Editing an antibody Fv against a Streptomyces DNA primase/helicase

The target was a DNA primase/helicase from Streptomyces: MGRFVSEVCALGPALRAEQTRLHAAYREWCRAEGVHPVSSRALAARIRETVGLASPKAMVLSRQRTYYPGIGLPAAGEAA

The starting binder had heavy (HC) and light (LC) chains, each numbered sequentially: VH: EVQLQQSGPELVQPGASVKISCKTSGYNFTRYSVHWVKQSHGKSLEWIGGIAPKKGRTSYKQSFKDKATLTVDKSSSTAYMELNSLTSEDSAVYYCATIGLDYWGQGTLVTVSA VL: DILLTQSPAILSVSPGERVSFSCRASQSVDIYLHWFQQRINGSPRLLIEYISILASGIPSRFSGSGSGTDFTLTINSVESEDIADYYCQQDYSFLLTFGSGTKLEIK

Co-folded model of the target and the binder:
Amino acid sequence: MGRFVSEVCALGPALRAEQTRLHAAYREWCRAEGVHPVSSRALAARIRETVGLASPKAMVLSRQRTYYPGIGLPAAGEAA
Amino acid sequence: EVQLQQSGPELVQPGASVKISCKTSGYNFTRYSVHWVKQSHGKSLEWIGGIAPKKGRTSYKQSFKDKATLTVDKSSSTAYMELNSLTSEDSAVYYCATIGLDYWGQGTLVTVSA
Amino acid sequence: DILLTQSPAILSVSPGERVSFSCRASQSVDIYLHWFQQRINGSPRLLIEYISILASGIPSRFSGSGSGTDFTLTINSVESEDIADYYCQQDYSFLLTFGSGTKLEIK
């Protein structure tokens, strides 16, 4: 999980990543590396910890989609 | 915008091989697998396999392991599927898809005729 | 391989009716269950991702529900443009699978 963040993600206060897109990118990284992914719940908890969120309620809701603040996928222009 | 453009239809003889291309654009090609799906006329969708472009790791449905070969060219953001030893059972539309199965190509019709 | 069983094979309904499509997995797929629509002569189109999340541009009459092994796609009020085949798909496994599909016919 720490390697995924360092290799695929960018951290910064102006960034955000849609939850489904970030989870999809994590699972693709696992597939490419031959690593067994953690559960969706465990992944969500670890990402929130990484970006300093205390609870799921601190997630950003925009246009009926949920975002993690403070993390992004570089060149992720497909995130609507 | 994400686009997948597949090579055109193929009419081939039994025993031949065909190589279908899937040119991608509008996203980070090495971040997401390209998946290939078969659909015979009037039948359901059947996953063939997928390739993770970063390191070339492949996964195949068992029934396709001796039929299909998946490759990528990272410099052109293009995925390929080669089908070998073609028979009439291989006549189908073949799709590529990426970012999971969120974005699909237009399909490539392969017709195997005597 | 994770088997996805869709039922029924064919649904025939009138415009405006509510219709539900069933998909059952042979083992838990966590949240990694998605629904696709395929109109005649078209490529498959993502409708619902992660059980219940509408894909971009999908009308609100479509909804998804379920958990673990038992999943449902619902069209709240069927329209003529909904004539299509509908597939569930899992990517919990790195070996992806589709259900056999349900054909929606509209009178």
């Amino acid at each position: 999980m720490g390697r995924f963040v360092s290799e695929v993600c960018a951290l910064g206060p102006a960034l955000r990543a849609e939850q489904t897109r970030l989870h999809a990118a994590y699972r693709e990284w696992c597939r490419a590396e031959g690593v067994h992914p953690v559960s969706s719940r465990a992944l969500a908890a670890r990402i929130r910890e990484t970006v300093g969120l205390a609870s799921p309620k601190a997630m950003v809701l925009s246009r009926q989609r949920t975002y993690y603040p403070g993390i992004g996928l570089p060149a992720a222009g497909e995130a609507a | 915008e994400v686009q997948l453009q597949q090579s055109g239809p193929e009419l081939v003889q039994p025993g031949a091989s065909v190589k279908i291309s899937c040119k991608t654009s509008g996203y980070n090609f090495t971040r997401y697998s390209v998946h290939w799906v078969k659909q015979s006329h009037g039948k359901s969708l059947e996953w063939i396999g997928g390739i993770a472009p970063k390191k070339g790791r492949t996964s195949y449905k068992q029934s396709f392991k001796d039929k299909a070969t998946l490759t990528v060219d990272k410099s052109s953001s293009t995925a390929y599927m080669e089908l070998n030893s073609l028979t009439s059972e291989d006549s189908a539309v073949y799709y590529c898809a990426t970012i999971g199965l969120d974005y699909w190509g237009q399909g490539t019709l392969v017709t195997v005729s005597a | 391989d994770i088997l996805l069983t869709q039922s029924p094979a064919i649904l025939s309904v009138s415009p405006g009716e509510r219709v539900s499509f069933s998909c059952r997995a042979s083992q838990s797929v966590d949240i990694y269950l998605h629904w696709f629509q395929q109109r005649i002569n078209g490529s498959p189109r993502l409708l619902i991702e992660y059980i219940s999340i509408l894909a971009s541009g999908i009308p609100s009459r479509f909804s998804g529900s379920g958990s673990g092994t038992d999943f449902t796609l619902t069209i709240n009020s069927v329209e003529s443009e909904d004539i299509a085949d509908y597939y569930c798909q899992q990517d919990y496994s790195f070996l992806l699978t589709f259900g056999s599909g349900t054909k929606l016919e509209i009178k």

All structures and binding outcomes here were computed rather than measured.

We began with LC Y32D, in CDR-L1, and the binder was predicted to fall far short of the starting design, our first reference. The tyrosine had rested against target R27. Aspartate could in principle pair with that arginine, but this variant could not be placed reliably on the target.

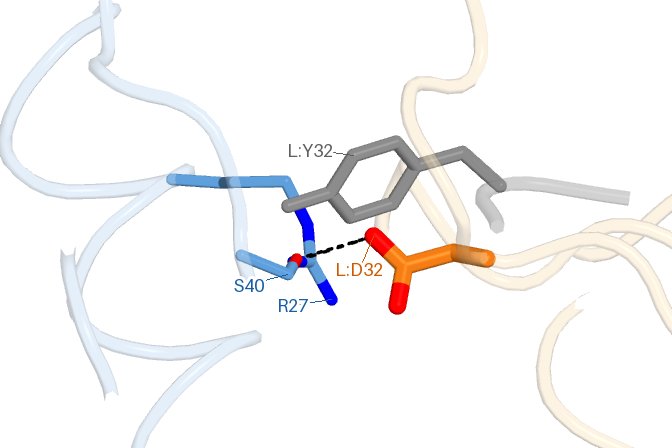
LC Y32D near target R27 and S40, with the old side chain gray, the new one orange and target residues blue. Dashes in these pictures mark polar contacts in a single prediction; some don't hold up in repeat predictions, and the text doesn't count them.

One would expect the next variant, HC R31L with HC R57A, to bind more weakly than the reference. HC R31 in CDR-H1 had hydrogen-bonded to the backbone of target P74, and HC R57 in CDR-H2 to that of target A32. Neither new side chain can make such bonds, a possible cause, though the new binding geometry was uncertain.

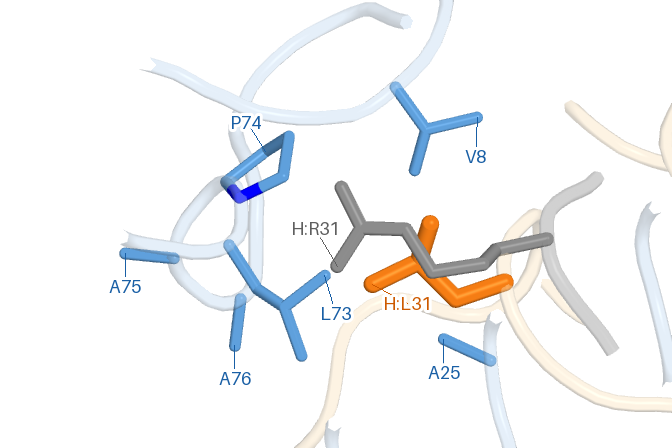
HC R31L near target L73 and P74.

The variant pairing HC Y32Q with LC L96I showed greatly reduced predicted binding. The CDR-H1 tyrosine had lain against target E28, while the CDR-L3 leucine had only grazed target R31. No dependable structure emerged, and the two effects could not be separated.

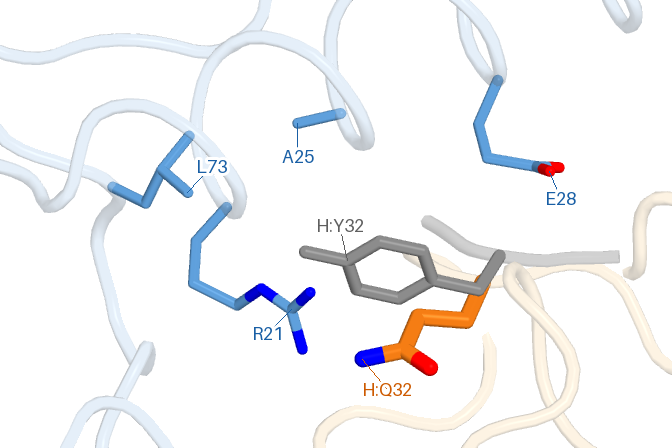
HC Y32Q, overlaid on the reference pose, near target A25 and E28.

Next came LC Y32H, Y92F and F94K together, and the binder was computed to perform far below the reference. LC Y32 and the backbone of LC Y92 had engaged target R27, while LC F94 in CDR-L3 had covered target C30, R31 and P37. Lysine may have been unwelcome beside that target arginine, but the model was too uncertain to tell.

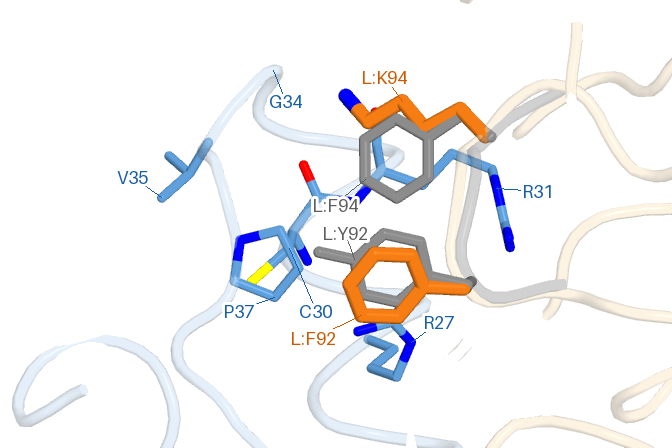
LC F94K and Y92F, overlaid on the reference pose, near target R27, R31 and P37.

With HC I99R and LC I53T, one would expect tighter binding, and this variant became the reference. In CDR-H3, an isoleucine without a steady partner became an arginine close to target R21, normally a repulsive pairing. In CDR-L2, threonine brushed target T20 and R65 as isoleucine had. HC S33 gained a hydrogen bond to target R31, but the contacts at the edited sites did not explain the improvement.

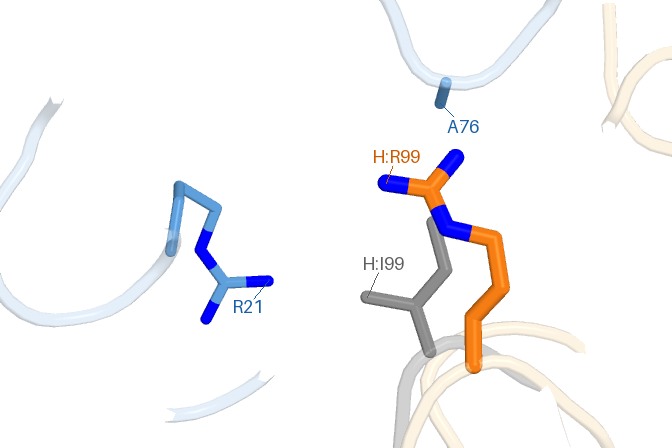
HC I99R near target R21 and A76.

The LC D30Y variant showed much weaker binding in the prediction. This CDR-L1 aspartate had hydrogen-bonded to both the backbone and side chain of target S40. A bulky ring probably could not reproduce that arrangement, although its position was unresolved.

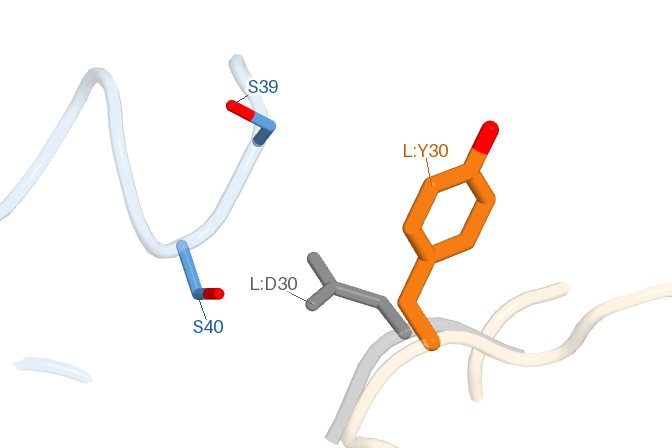
LC D30Y, overlaid on the reference pose, near target S39 and S40.

We then assessed LC Y32Q, Y50N and L96W; the binder was predicted to trail the reference badly. The tyrosines had leaned on target R27 and T20, respectively, and the leucine had skimmed target R31. With no trustworthy complex, lost ring contacts and crowding by tryptophan both remained possible causes.

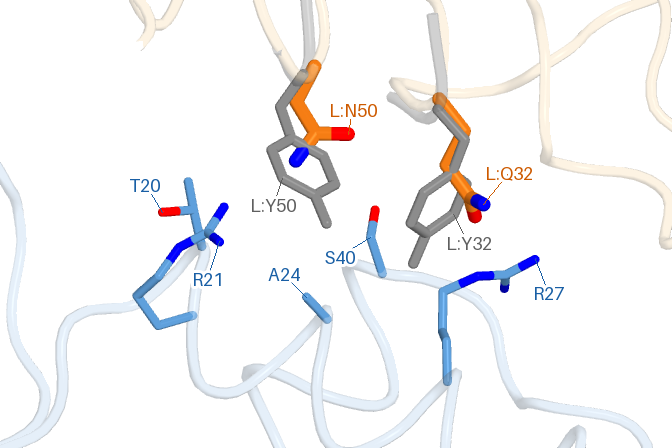
LC Y50N and Y32Q, overlaid on the reference pose, near target T20 and R27.

One would expect the HC R31F variant to bind more tightly than the reference, and the edit was carried forward. By now the arginine made only glancing contacts, whereas phenylalanine settled against target V8, A25, E28, W29 and A76. This largely nonpolar patch apparently suited an aromatic ring. Nearby, HC N28 and Y32 gained hydrogen bonds to the backbones of target A75 and A76, respectively, although HC S33 lost its bond to target R31.

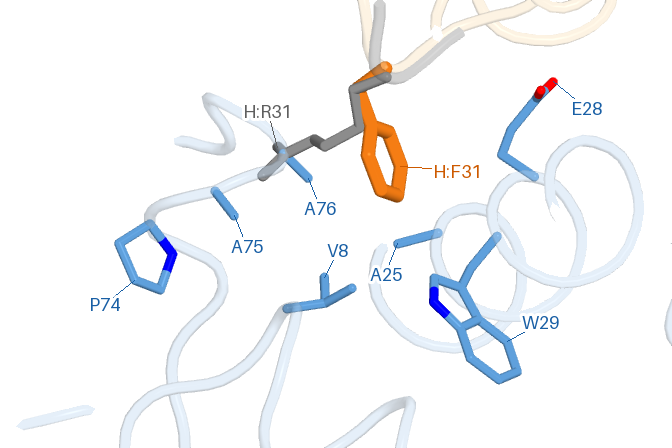
HC R31F near target V8, A25, E28, W29 and A76.

The variant with LC Y50D and F94V showed sharply reduced computed binding. The rings had met target T20 and the target patch of C30, R31 and P37, respectively. Smaller side chains may have left those surfaces uncovered, though no clear binding mode emerged.

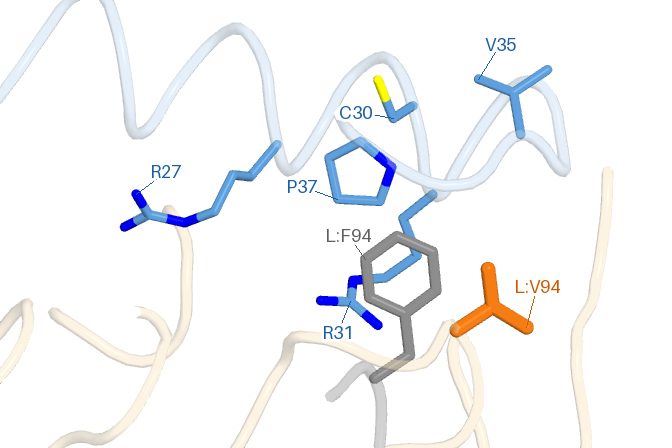
LC F94V near target C30, R31 and P37.

LC Y32D was assessed again, now on the current reference, and the binder was predicted to do far worse. The ring against target R27 was removed, and again the placement was unreliable. Aspartate alone was seemingly not enough to replace it.

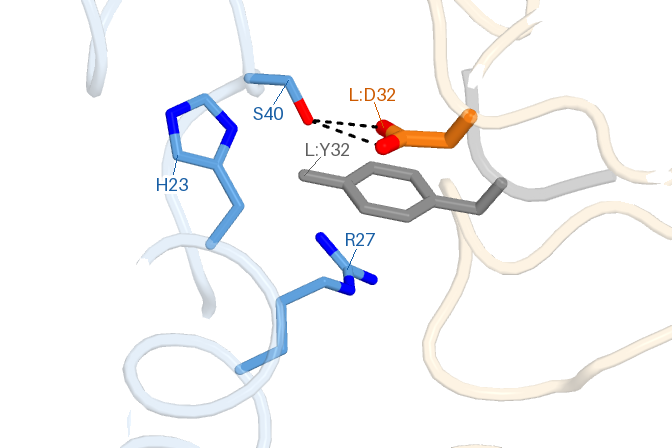
LC Y32D near target H23, R27 and S40.

For LC E49P with LC Y92W, one would expect much weaker binding. The framework glutamate had formed a salt bridge with target R21, and the tyrosine's backbone had bonded to target R27. Proline removes the charge and can distort a strand, a plausible cause, but the structure was uncertain and tryptophan may have contributed.

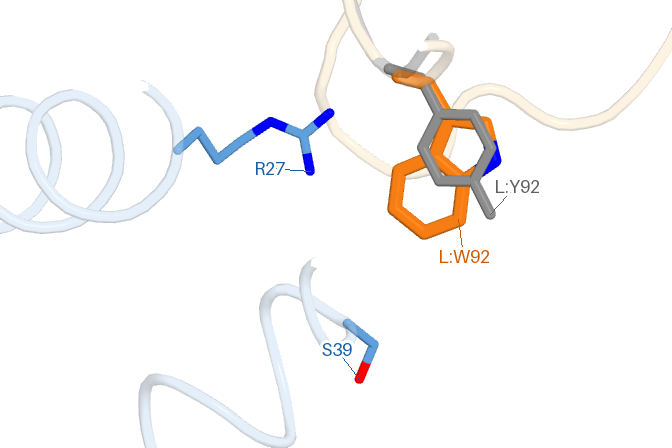
LC Y92W, overlaid on the reference pose, near target R27 and S39.

The variant combining HC D102G, LC Y32D and LC L96D showed improved predicted binding and became the reference. Glycine gave up the CDR-H3 salt bridge to target R21. However, LC D32 lay against target R27, formed a salt bridge with it and hydrogen-bonded to target H23, while LC D96 turned a faint contact with target R31 into a salt bridge. LC I31 also gained contact with target H23, and LC Y50 with target H23 and A24.

Notice that LC Y32D had fared very poorly alone. Its value apparently depended on its companions, perhaps because the new aspartates engaged both target arginines together, but no single edit could take the credit.

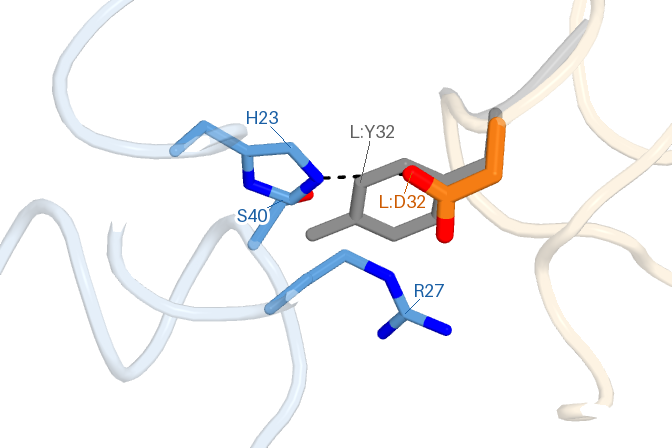
LC Y32D, within the combined variant, near target H23, R27 and S40.

We next assessed LC I31V, in CDR-L1; the binder was predicted to perform like the reference. Valine kept the contacts with target H23 and S40, suggesting that isoleucine's extra carbon added little. The edit was not retained.

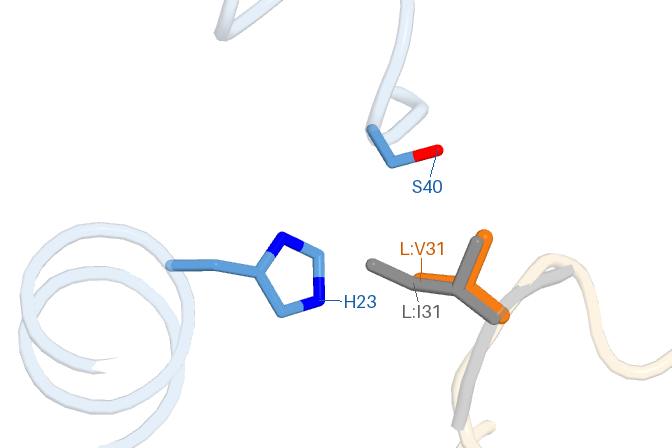
LC I31V near target H23 and S40.

One would expect the variant with LC E49V, Y50F and Y92S to bind far more weakly. The old residues had paired with target R21, covered target T20, H23 and A24, and bonded through the backbone to target R27, respectively. Removing the remaining acidic partner of target R21 may have hurt, but there was no credible arrangement to inspect.

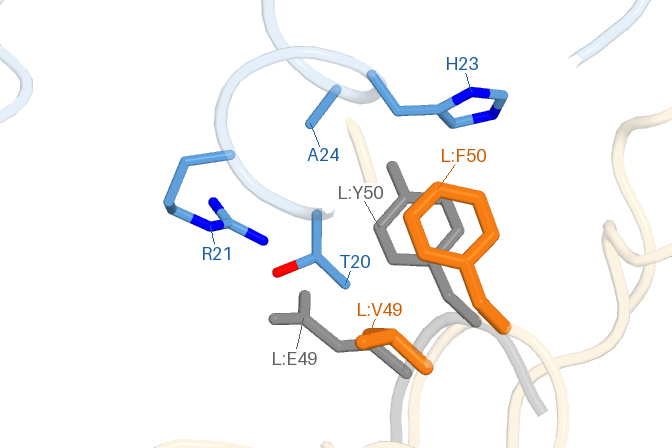
LC Y50F and E49V, overlaid on the reference pose, near target T20, R21, H23 and A24.

The variant carrying HC S33G, LC D32E and LC S93M showed a large drop in modelled binding. HC S33 had hydrogen-bonded to target E28, LC D32 had held target H23 and R27, and LC S93 had scarcely reached target R27. The missing hydroxyl or the longer acid could have disturbed these bonds, though the new contacts could not be established.

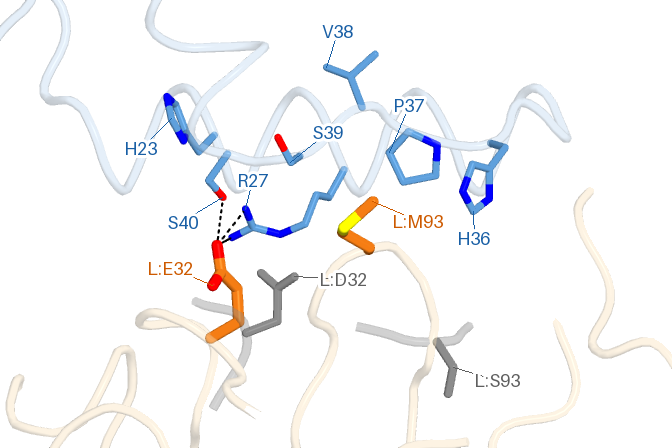
LC D32E and S93M near target H23, R27 and P37.

With HC H35Y, in CDR-H1, the binder was predicted to underperform the reference. Histidine had lightly touched target R31, and tyrosine found no lasting partner. LC D96 lost its salt bridge to target R31, while HC R99 left target R21 and a salt bridge with target E78 to sit against the like-charged target R31. The larger ring seemed to act indirectly, by upsetting nearby charge pairs.

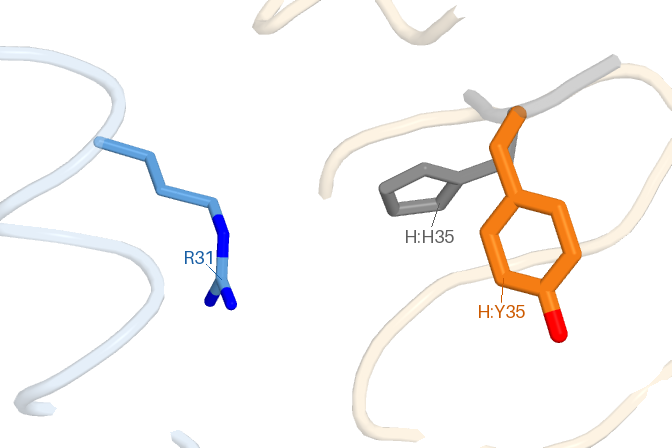
HC H35Y near target R31.

One would expect the HC Y32V variant to bind much more weakly than the reference. Tyrosine had pressed against target E28 and A76 and hydrogen-bonded to target E78 and the A76 backbone. Valine hardly reached target E28, and neighbouring HC F31 lost its hold on target V8, A25 and E28. The tyrosine probably both gripped the target and braced its neighbour.

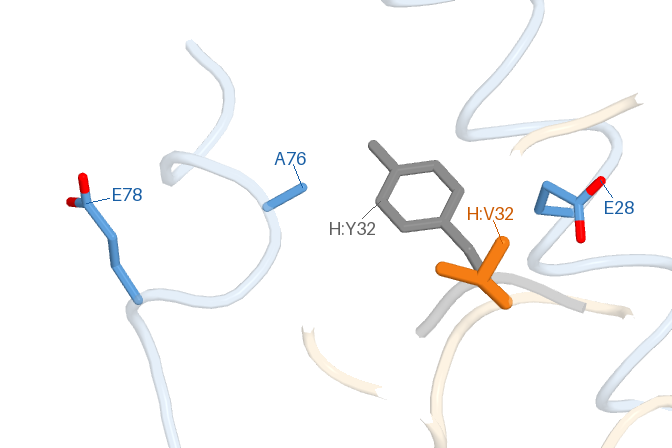
HC Y32V near target E28, A76 and E78.

The best design overall carried HC R31F, I99R and D102G with LC Y32D, I53T and L96D. It was predicted to bind far better than the start, with a confidently modelled interface.

Its sequence was: VH: EVQLQQSGPELVQPGASVKISCKTSGYNFTFYSVHWVKQSHGKSLEWIGGIAPKKGRTSYKQSFKDKATLTVDKSSSTAYMELNSLTSEDSAVYYCATRGLGYWGQGTLVTVSA VL: DILLTQSPAILSVSPGERVSFSCRASQSVDIDLHWFQQRINGSPRLLIEYISTLASGIPSRFSGSGSGTDFTLTINSVESEDIADYYCQQDYSFLDTFGSGTKLEIK

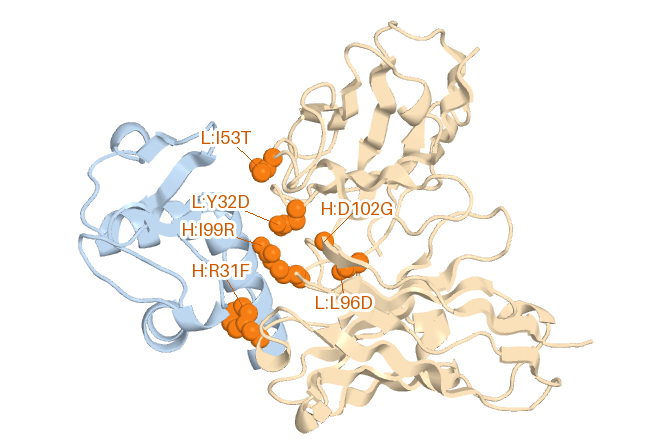
The whole final complex, with the target pale blue, the binder pale orange and side chains changed from the start as orange spheres.

So what did this target want? On the heavy chain, the predictions favored aromatic rings at HC F31 and Y32, against the target surface around V8, A25, E28 and A76. Beside them, the small polar HC S33 bonded to target E28, and the basic HC K54 and K55 met the acidic target patch of E7 and E33.

On the light chain, they favored acids facing arginines: LC E49 at target R21, and LC D32 and D96 at target R27 and R31, a pair tested only alongside HC G102. The best design also kept LC D30 bonded to target S40, and the rings of LC Y50 and F94 against target T20 and P37, respectively. LC position 31 accepted isoleucine or valine.

The predictions argued against tyrosine at LC 30 or HC 35, valine at HC 32, and LC Y32D on its own. Every variant that replaced LC E49, Y50 or F94 also did far worse, although each contained other edits that may have shared the blame.